User: What is the target, and where does this minibinder sit on it?

Target sequence: MAEQNLNGRLYQIVDELVCRGVTLEQARREFERQFIVASLKSNRGNFCRSARSLGVHRNTLRNKVSDLGIGAEDYDLPGRRQPRRRGRPVNGAAVPEAPTS

Starting binder: SEEEELSEEERARRFYRLMDVVFLAILRNIMKYPGSALRAEKEAVEAVIRTLRRMGASEDDIELGARYARFDFKVLLNNGDLFLEEVLKRPNQ

In silico complex, binder last:
Amino acid sequence: MAEQNLNGRLYQIVDELVCRGVTLEQARREFERQFIVASLKSNRGNFCRSARSLGVHRNTLRNKVSDLGIGAEDYDLPGRRQPRRRGRPVNGAAVPEAPTS
Amino acid sequence: SEEEELSEEERARRFYRLMDVVFLAILRNIMKYPGSALRAEKEAVEAVIRTLRRMGASEDDIELGARYARFDFKVLLNNGDLFLEEVLKRPNQ
């Protein structure tokens, strides 16, 4: 019922860009930036995996990250400080690496 | 199947081309179907496939472009307000 009279939130955002005089080049640059950040997040900050999924060389991705001003804080997860594999004393000793997946 | 021999530069050029096609398709279909994000996404993906096929892209590149479109649409849905705010903050980048 209410959806019949509502514009999508995305439509309102695009309309705002047009009203503000944002150029396609400006919007495209930020669009690319957020795409790359999201890809890195999805791959837990692994540059090689992200580059492979994007179909580019990892050096290309690294240069892009630098050029777009993407910092590690934008995609890095605090989980890197996780304990070793043996942080769980009993099950870590029983199996080397496979069971936790 | 002959994309094994793509140079680093050719892969980068492909990325930019796919991003251009995806960006314009998403923007256009958001404006065309203001009442339904689901319809806008579906039409944008179909537009990407159609455009890449017309450009003579390989089947692998068409599939990659379609994946880009779906992923990017989701990013925009979840982060649209951040996107707008960041664009307005960086006018010359």

Expert: The target is a DNA-binding helix-turn-helix domain-containing protein from an Acidobacteriota bacterium. Its site is mostly helical, with hydrophobic Leu10, Val14, Leu17, Phe31 and Phe35 bordered by charged residues. The 93-residue binder covers it mainly with helices 1 and 3. All structures and binding outcomes here are computed predictions, not measurements.

User: In the binder, Arg11 touches target Val56, and Phe83 touches target Leu17, Ala27, Glu30, Phe31 and Gln34. Is R11E with F83I predicted to improve on the start?

Expert: No, it is a large predicted step backward. Binder Glu11 gains hydrogen bonds to target His57 and Thr60, but Ile83 misses target Leu17 and Ala27, possibly leaving that pocket underfilled.

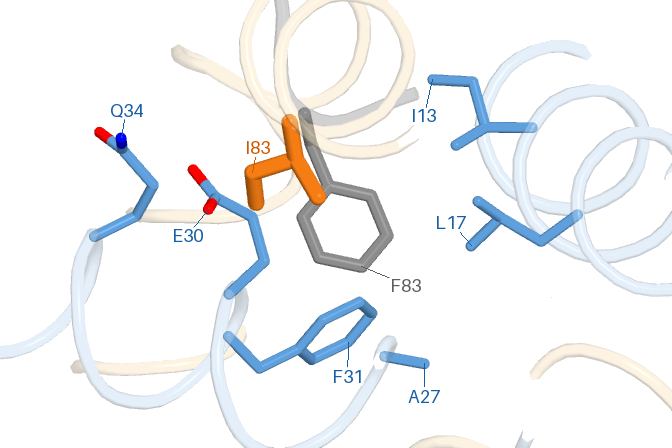
F83I near target Leu17, Ala27 and Phe31, with the old side chain gray, the new one orange and target residues blue. Only one of the repeated predictions is pictured each time, with dashes for its possible hydrogen bonds; some don't hold up in repeat predictions, and the text doesn't count them.

User: Would L27I, N79E, E86Q and R90Y be a gain or a loss? The original residues lie by target Val14, Gln34, Glu30 and Arg33, respectively.

Expert: A large predicted loss. Binder Ile27 and Gln86 keep their partners, and two like-charge pairings disappear. Elsewhere, binder Arg14 and Phe15 lose contacts, which may contribute.

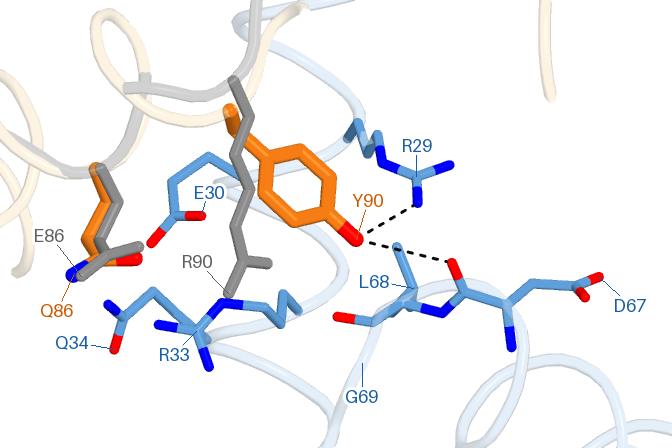
R90Y and E86Q near target Arg29, Glu30 and Arg33.

User: Do I30M, R67T, L77M and L88M favor binding? Binder Ile30 meets target Leu10 and Tyr11, Leu77 meets target Leu10, and Leu88 meets target Arg20; Arg67 has no stable partner.

Expert: They strongly disfavor predicted binding. The variant cannot be placed reliably, so there are no contacts to explain why.

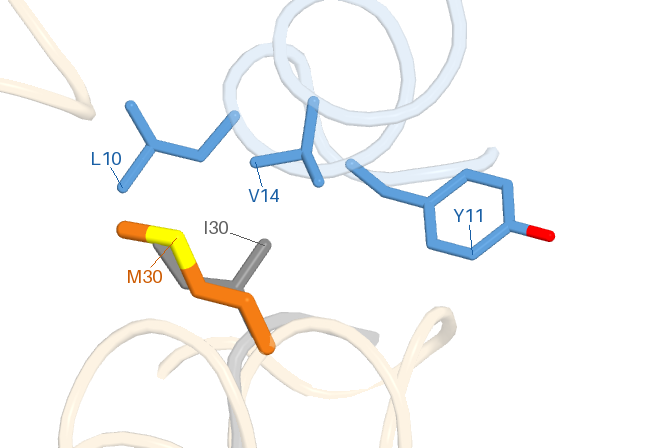
I30M overlaid on the earlier pose, near target Leu10, Tyr11 and Val14.

User: Predict how D20P, Y68A, L84I and E86K affect complex formation. In order, the old residues contact target Arg28; Phe35 and Leu54; Ile13, Glu16 and Leu17; and Glu30.

Expert: It is predicted to be strongly disfavored, with no dependable arrangement. Proline could distort helix 1 and cannot keep the salt bridge to target Arg28, though its effect is not isolated.

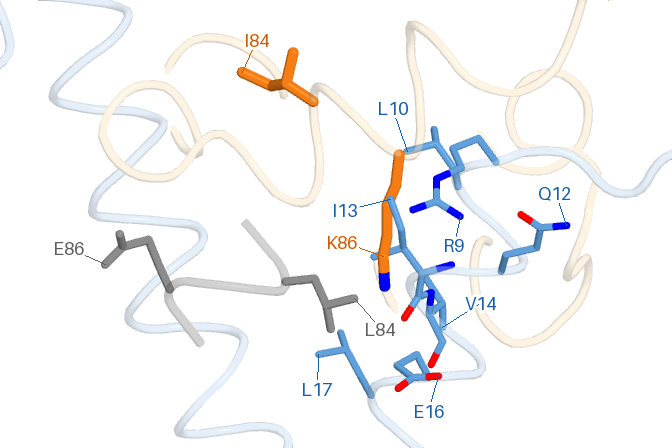
L84I and E86K on the earlier pose, with target Ile13, Glu16 and Leu17.

User: Following L77M and E86D, at positions touching target Leu10 and Glu30, how does the binder compare with the best design so far?

Expert: It is predicted to bind far worse, and its placement is uncertain. Both mutations look conservative, and the cause is unclear.

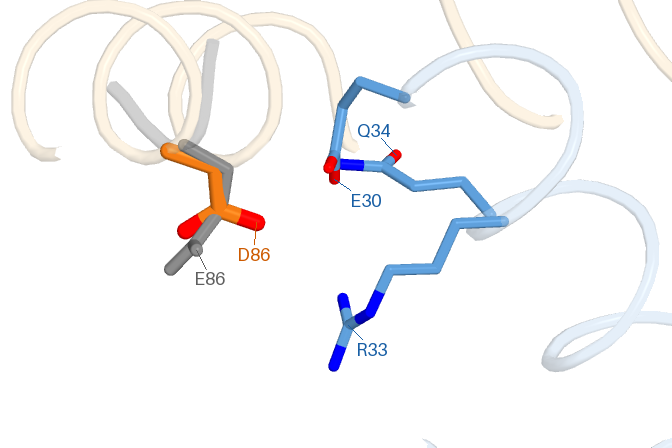
E86D on the earlier pose, near target Glu30, Arg33 and Gln34.

User: Binder Glu8 rests against target His57, Leu76 and Leu77 against target Leu10, and Glu86 against target Glu30. Are E8A, L76K, L77F and E86K an improvement?

Expert: No, a large predicted setback, without a trustworthy complex. A charge and a bulky ring may fit poorly beside hydrophobic target Leu10.

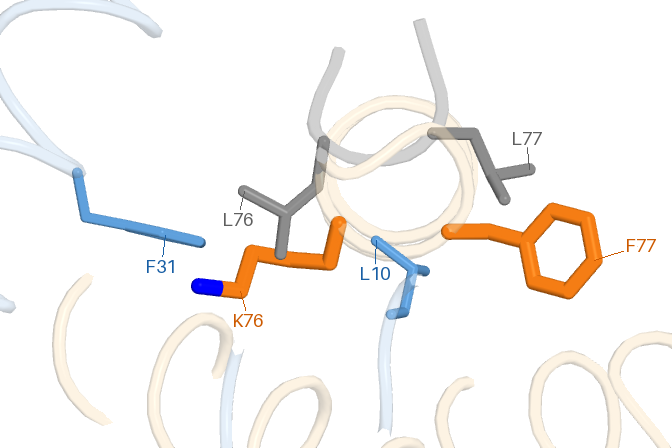
L76K and L77F on the earlier pose, near target Leu10 and Phe31.

User: Would F23M, G80Y, V87H and L88Q be a gain or a loss? In order, the originals touch target Leu24, Ala27, Arg28 and Phe31; Ile13, faintly; Leu17, Val22 and Glu30; and Arg20.

Expert: A heavy predicted loss, leaving the geometry unresolved. Disturbing several hydrophobic contacts at once may be responsible.

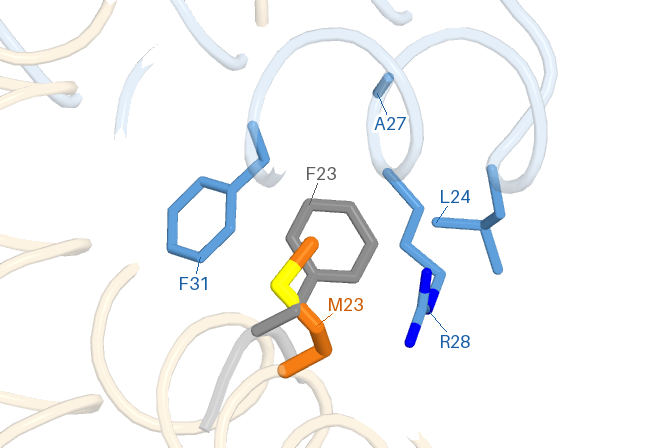
F23M on the earlier pose, near target Leu24, Ala27, Arg28 and Phe31.

User: Do Y16F, D20N, L64V and L82Q favor binding? Binder Tyr16 touches target Lys64, and Asp20 pairs with target Arg28. Binder Leu64 grazes target Ser53 and Leu54, and Leu82 grazes target Gln34.

Expert: They strongly disfavor modelled binding, and no clear placement emerges. Neutralizing binder Asp20 forfeits a salt bridge, one possible cause.

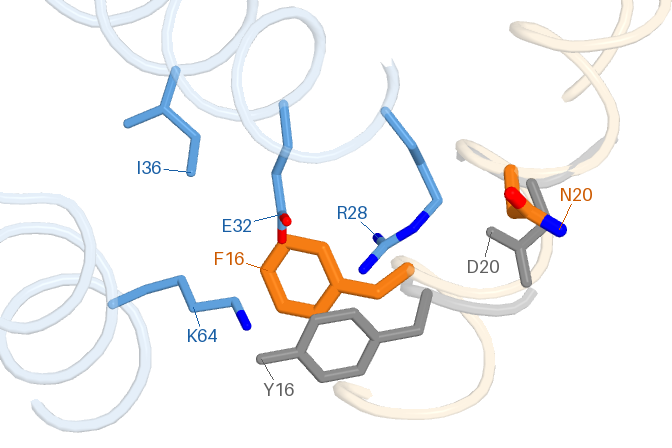
Y16F and D20N near target Arg28, Glu32 and Lys64.

User: Predict the outcome of I30Y and F83N. Binder Ile30 covers target Leu10 and Tyr11, while Phe83 fills the pocket around target Leu17 and Phe31.

Expert: Complex formation is predicted to be strongly disfavored, with no reliable structure. Both variants replacing binder Phe83 fare badly, suggesting its ring matters, although each carries another mutation.

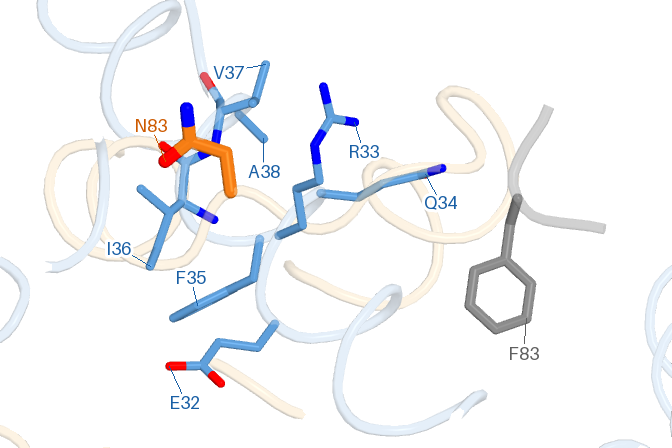
F83N on the earlier pose, with target Arg33, Gln34 and Phe35.

User: How does the binder compare after F71L, F73H, L76V and L82V? Its Phe71 contacts target Phe35, Ala38 and Ser39; its Phe73 and Leu76 contact target Leu10; its Leu82 brushes target Gln34.

Expert: It is expected to bind far worse. Its position is undetermined, but smaller or more polar side chains might weaken helix 3's packing.

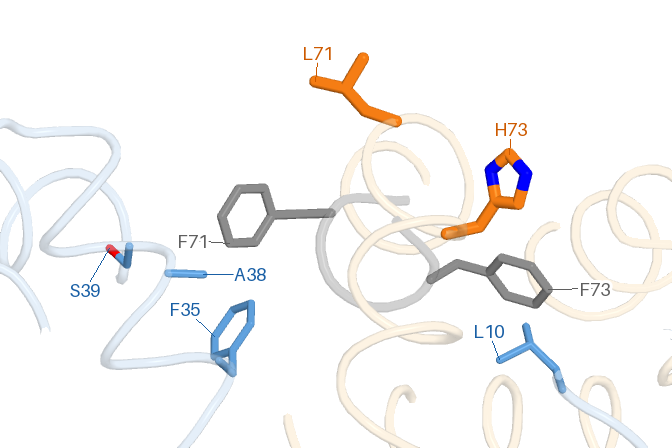
F71L and F73H on the earlier pose, near target Leu10, Phe35 and Ala38.

User: Binder Met31 touches target Val14, and Val87 touches target Leu17, Val22 and Glu30. Is M31F with V87I an improvement?

Expert: No, predicted binding falls sharply, and the start remains the best design so far. Larger side chains may crowd these spots, but there is no credible pose to check.

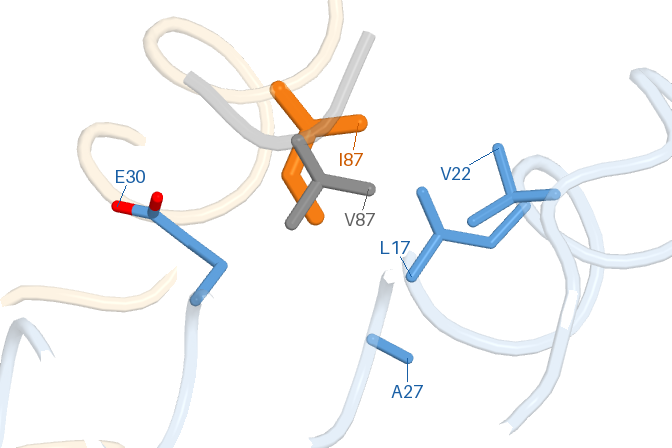
V87I near target Leu17, Val22, Ala27 and Glu30.

User: Would R11K and Y16D be a gain or a loss? The old residues lean on target Val56 and Lys64, respectively.

Expert: A predicted gain, and both are carried forward. Binder Lys11 still touches target Val56, while Asp16 forms a salt bridge with target Lys64, which binder Phe15 now also reaches. The bridge plausibly outweighs repulsion from nearby target Glu32, though neither mutation is tested alone.

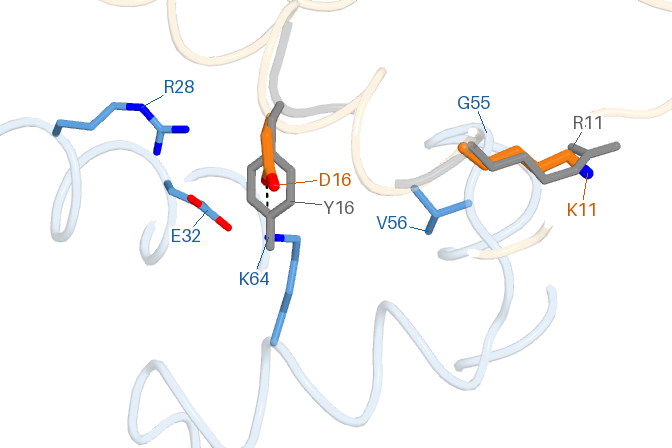
Y16D and R11K near target Glu32, Val56 and Lys64.

User: Do R14D and G35A favor binding? Binder Arg14 hydrogen-bonds to the backbone of target Gly55, and its loop residue Gly35 skims target Asn5 and Asn7.

Expert: They strongly disfavor computed binding, with no settled placement. Aspartate cannot donate arginine's hydrogen bond, and alanine may restrict the loop; either could matter.

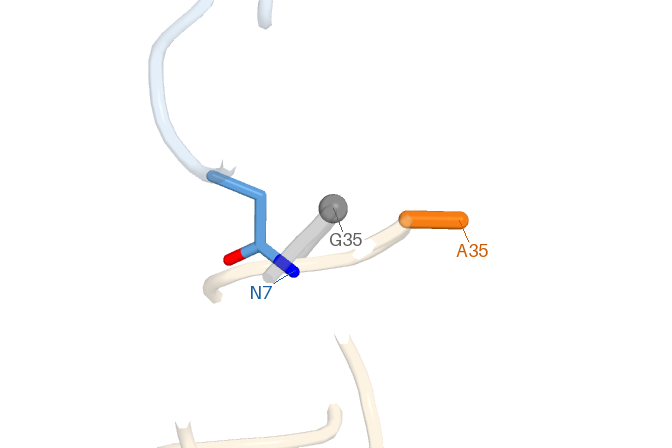
G35A beside target Asn7.

User: Predict the outcome of A37N, D72G, L82R and P91A. Binder Ala37 touches target Asn7, Asp72 touches target Phe31 and Phe35, and Leu82 grazes target Gln34. Binder Pro91 currently lacks a consistent partner.

Expert: Complex formation is predicted to be favored, so all four join the best design so far. The new residues make only glancing contacts, while binder Asp16 gains a backbone hydrogen bond to target Arg28. Removing a charge from beside two aromatic rings may help, but the contacts do not settle it.

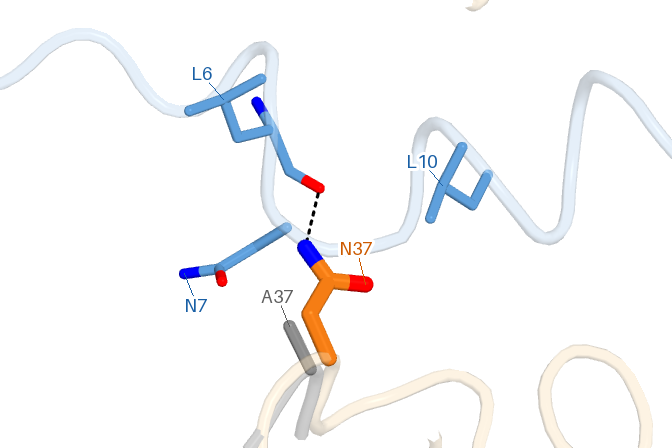
A37N near target Leu6, Asn7 and Leu10.

User: How does the binder compare following R14Q, F15V, D16Q and M19L? In order, the old residues contact target Gly55; Glu32, Ile36, Val56 and Lys64; Arg28 and Lys64; and Arg28, Phe31, Glu32 and Phe35.

Expert: It is predicted to bind worse. Binder Gln14 loses the backbone hydrogen bond, Val15 retains only target Val56, and Leu19 only target Glu32 and Phe35. The salt bridge to target Lys64 becomes a hydrogen bond. Together these probably loosen helix 1's hold.

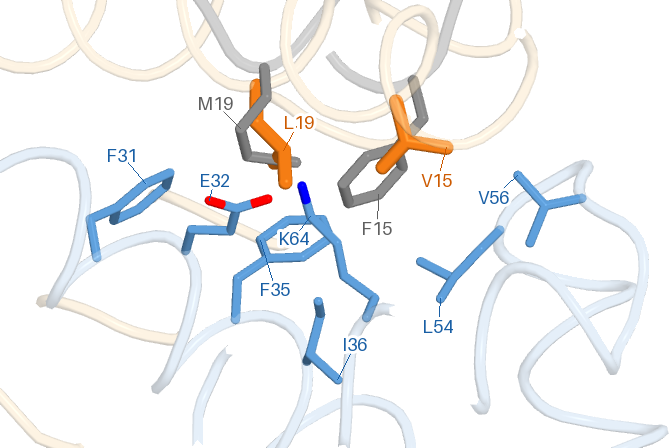
F15V and M19L near target Phe31, Glu32, Phe35 and Val56.

User: Are K11R, I62V, Y68F and R82L an improvement? Binder Lys11 touches target Val56, Ile62 has no regular contact, and Arg82 brushes target Gln34. Binder Tyr68 lies against target Phe35 and Leu54, hydrogen-bonding to the latter's backbone.

Expert: No, the prediction is roughly equal, so they are not kept. Binder Phe68 preserves the packing without the hydrogen bond, suggesting the hydroxyl is dispensable. Contacts at the other three positions are unchanged.

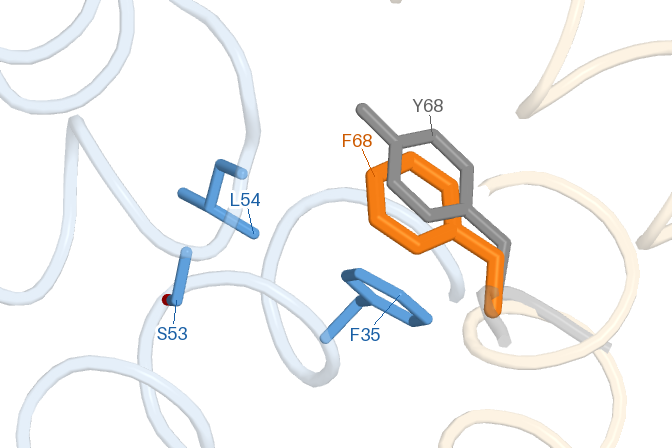
Y68F near target Phe35, Ser53 and Leu54.

User: Would E8I, M19N, L84A and R90L be a gain or a loss? The first three originals touch target His57, the Phe31 and Phe35 patch, and the Ile13 to Leu17 patch. Binder Arg90 now forms a salt bridge with target Glu30.

Expert: A predicted loss. Binder Ile8 keeps its contact, but Asn19 loses target Arg28 and Phe35, Ala84 reaches only target Ile13, and the salt bridge disappears. Reduced packing and lost charge pairing may both contribute.

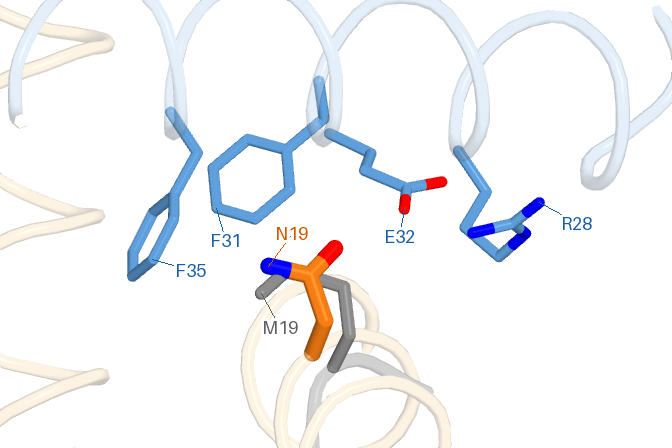
M19N near target Arg28, Phe31, Glu32 and Phe35.

User: Do E8N and Y68I favor binding? Binder Glu8 touches target His57, and Tyr68 touches target Phe35 and Leu54.

Expert: They neither favor nor disfavor predicted binding, and are not kept. Binder Asn8 retains target His57, and Ile68 only target Phe35. Binder Phe15 and Leu64 now reach target Leu54, perhaps compensating.

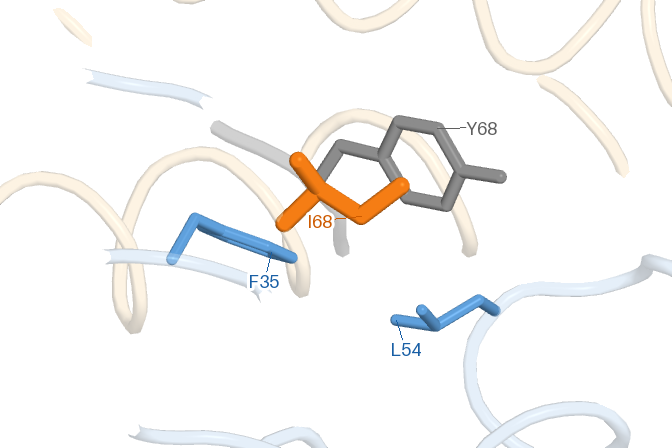
Y68I near target Phe35 and Leu54.

User: Which design is best overall?

Expert: The one carrying R11K, Y16D, A37N, D72G, L82R and P91A. It is predicted to bind far better than the start, with a confidently modelled interface.

Final sequence: SEEEELSEEEKARRFDRLMDVVFLAILRNIMKYPGSNLRAEKEAVEAVIRTLRRMGASEDDIELGARYARFGFKVLLNNGDRFLEEVLKRANQ

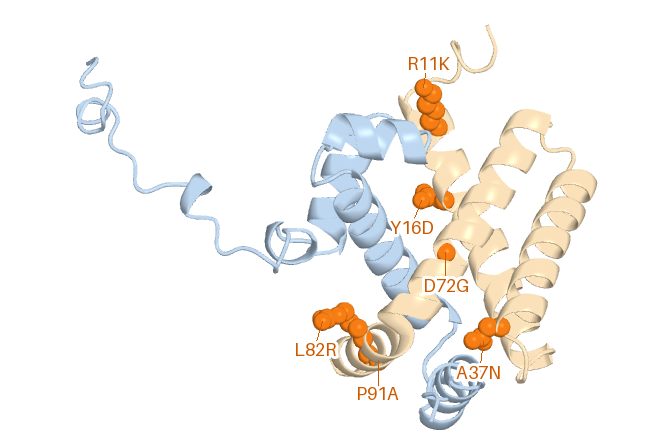
The final complex, with the target pale blue, the binder pale orange and side chains differing from the start as orange spheres.

User: What does this target want from a binder?

Expert: The predictions favor broad, closely fitted hydrophobic coverage. On binder helix 1, Phe15 covers target Ile36 and Val56, Met19 and Phe23 meet target Phe31, and Ile30 and Met31 meet target Tyr11 and Val14. On helix 3, aromatic Phe71 covers target Phe35, Phe73 and Leu77 cover target Leu10, and Phe83, Leu84 and Val87 surround target Leu17.

Around that core, they favor complementary charges: binder Asp16, Asp20 and Asp81 facing target Lys64, Arg28 and Arg9, and binder Arg90 facing target Glu30. Binder Arg14 supplies a hydrogen bond to the target backbone. Binder position 68 appears to accept phenylalanine or isoleucine as well as tyrosine.

Because the mutations come in groups, individual roles remain inferences. The predictions argue against shrinking the core side chains or making them polar, breaking salt bridges, putting proline within helix 1, and assuming that one hydrophobic residue can always replace another.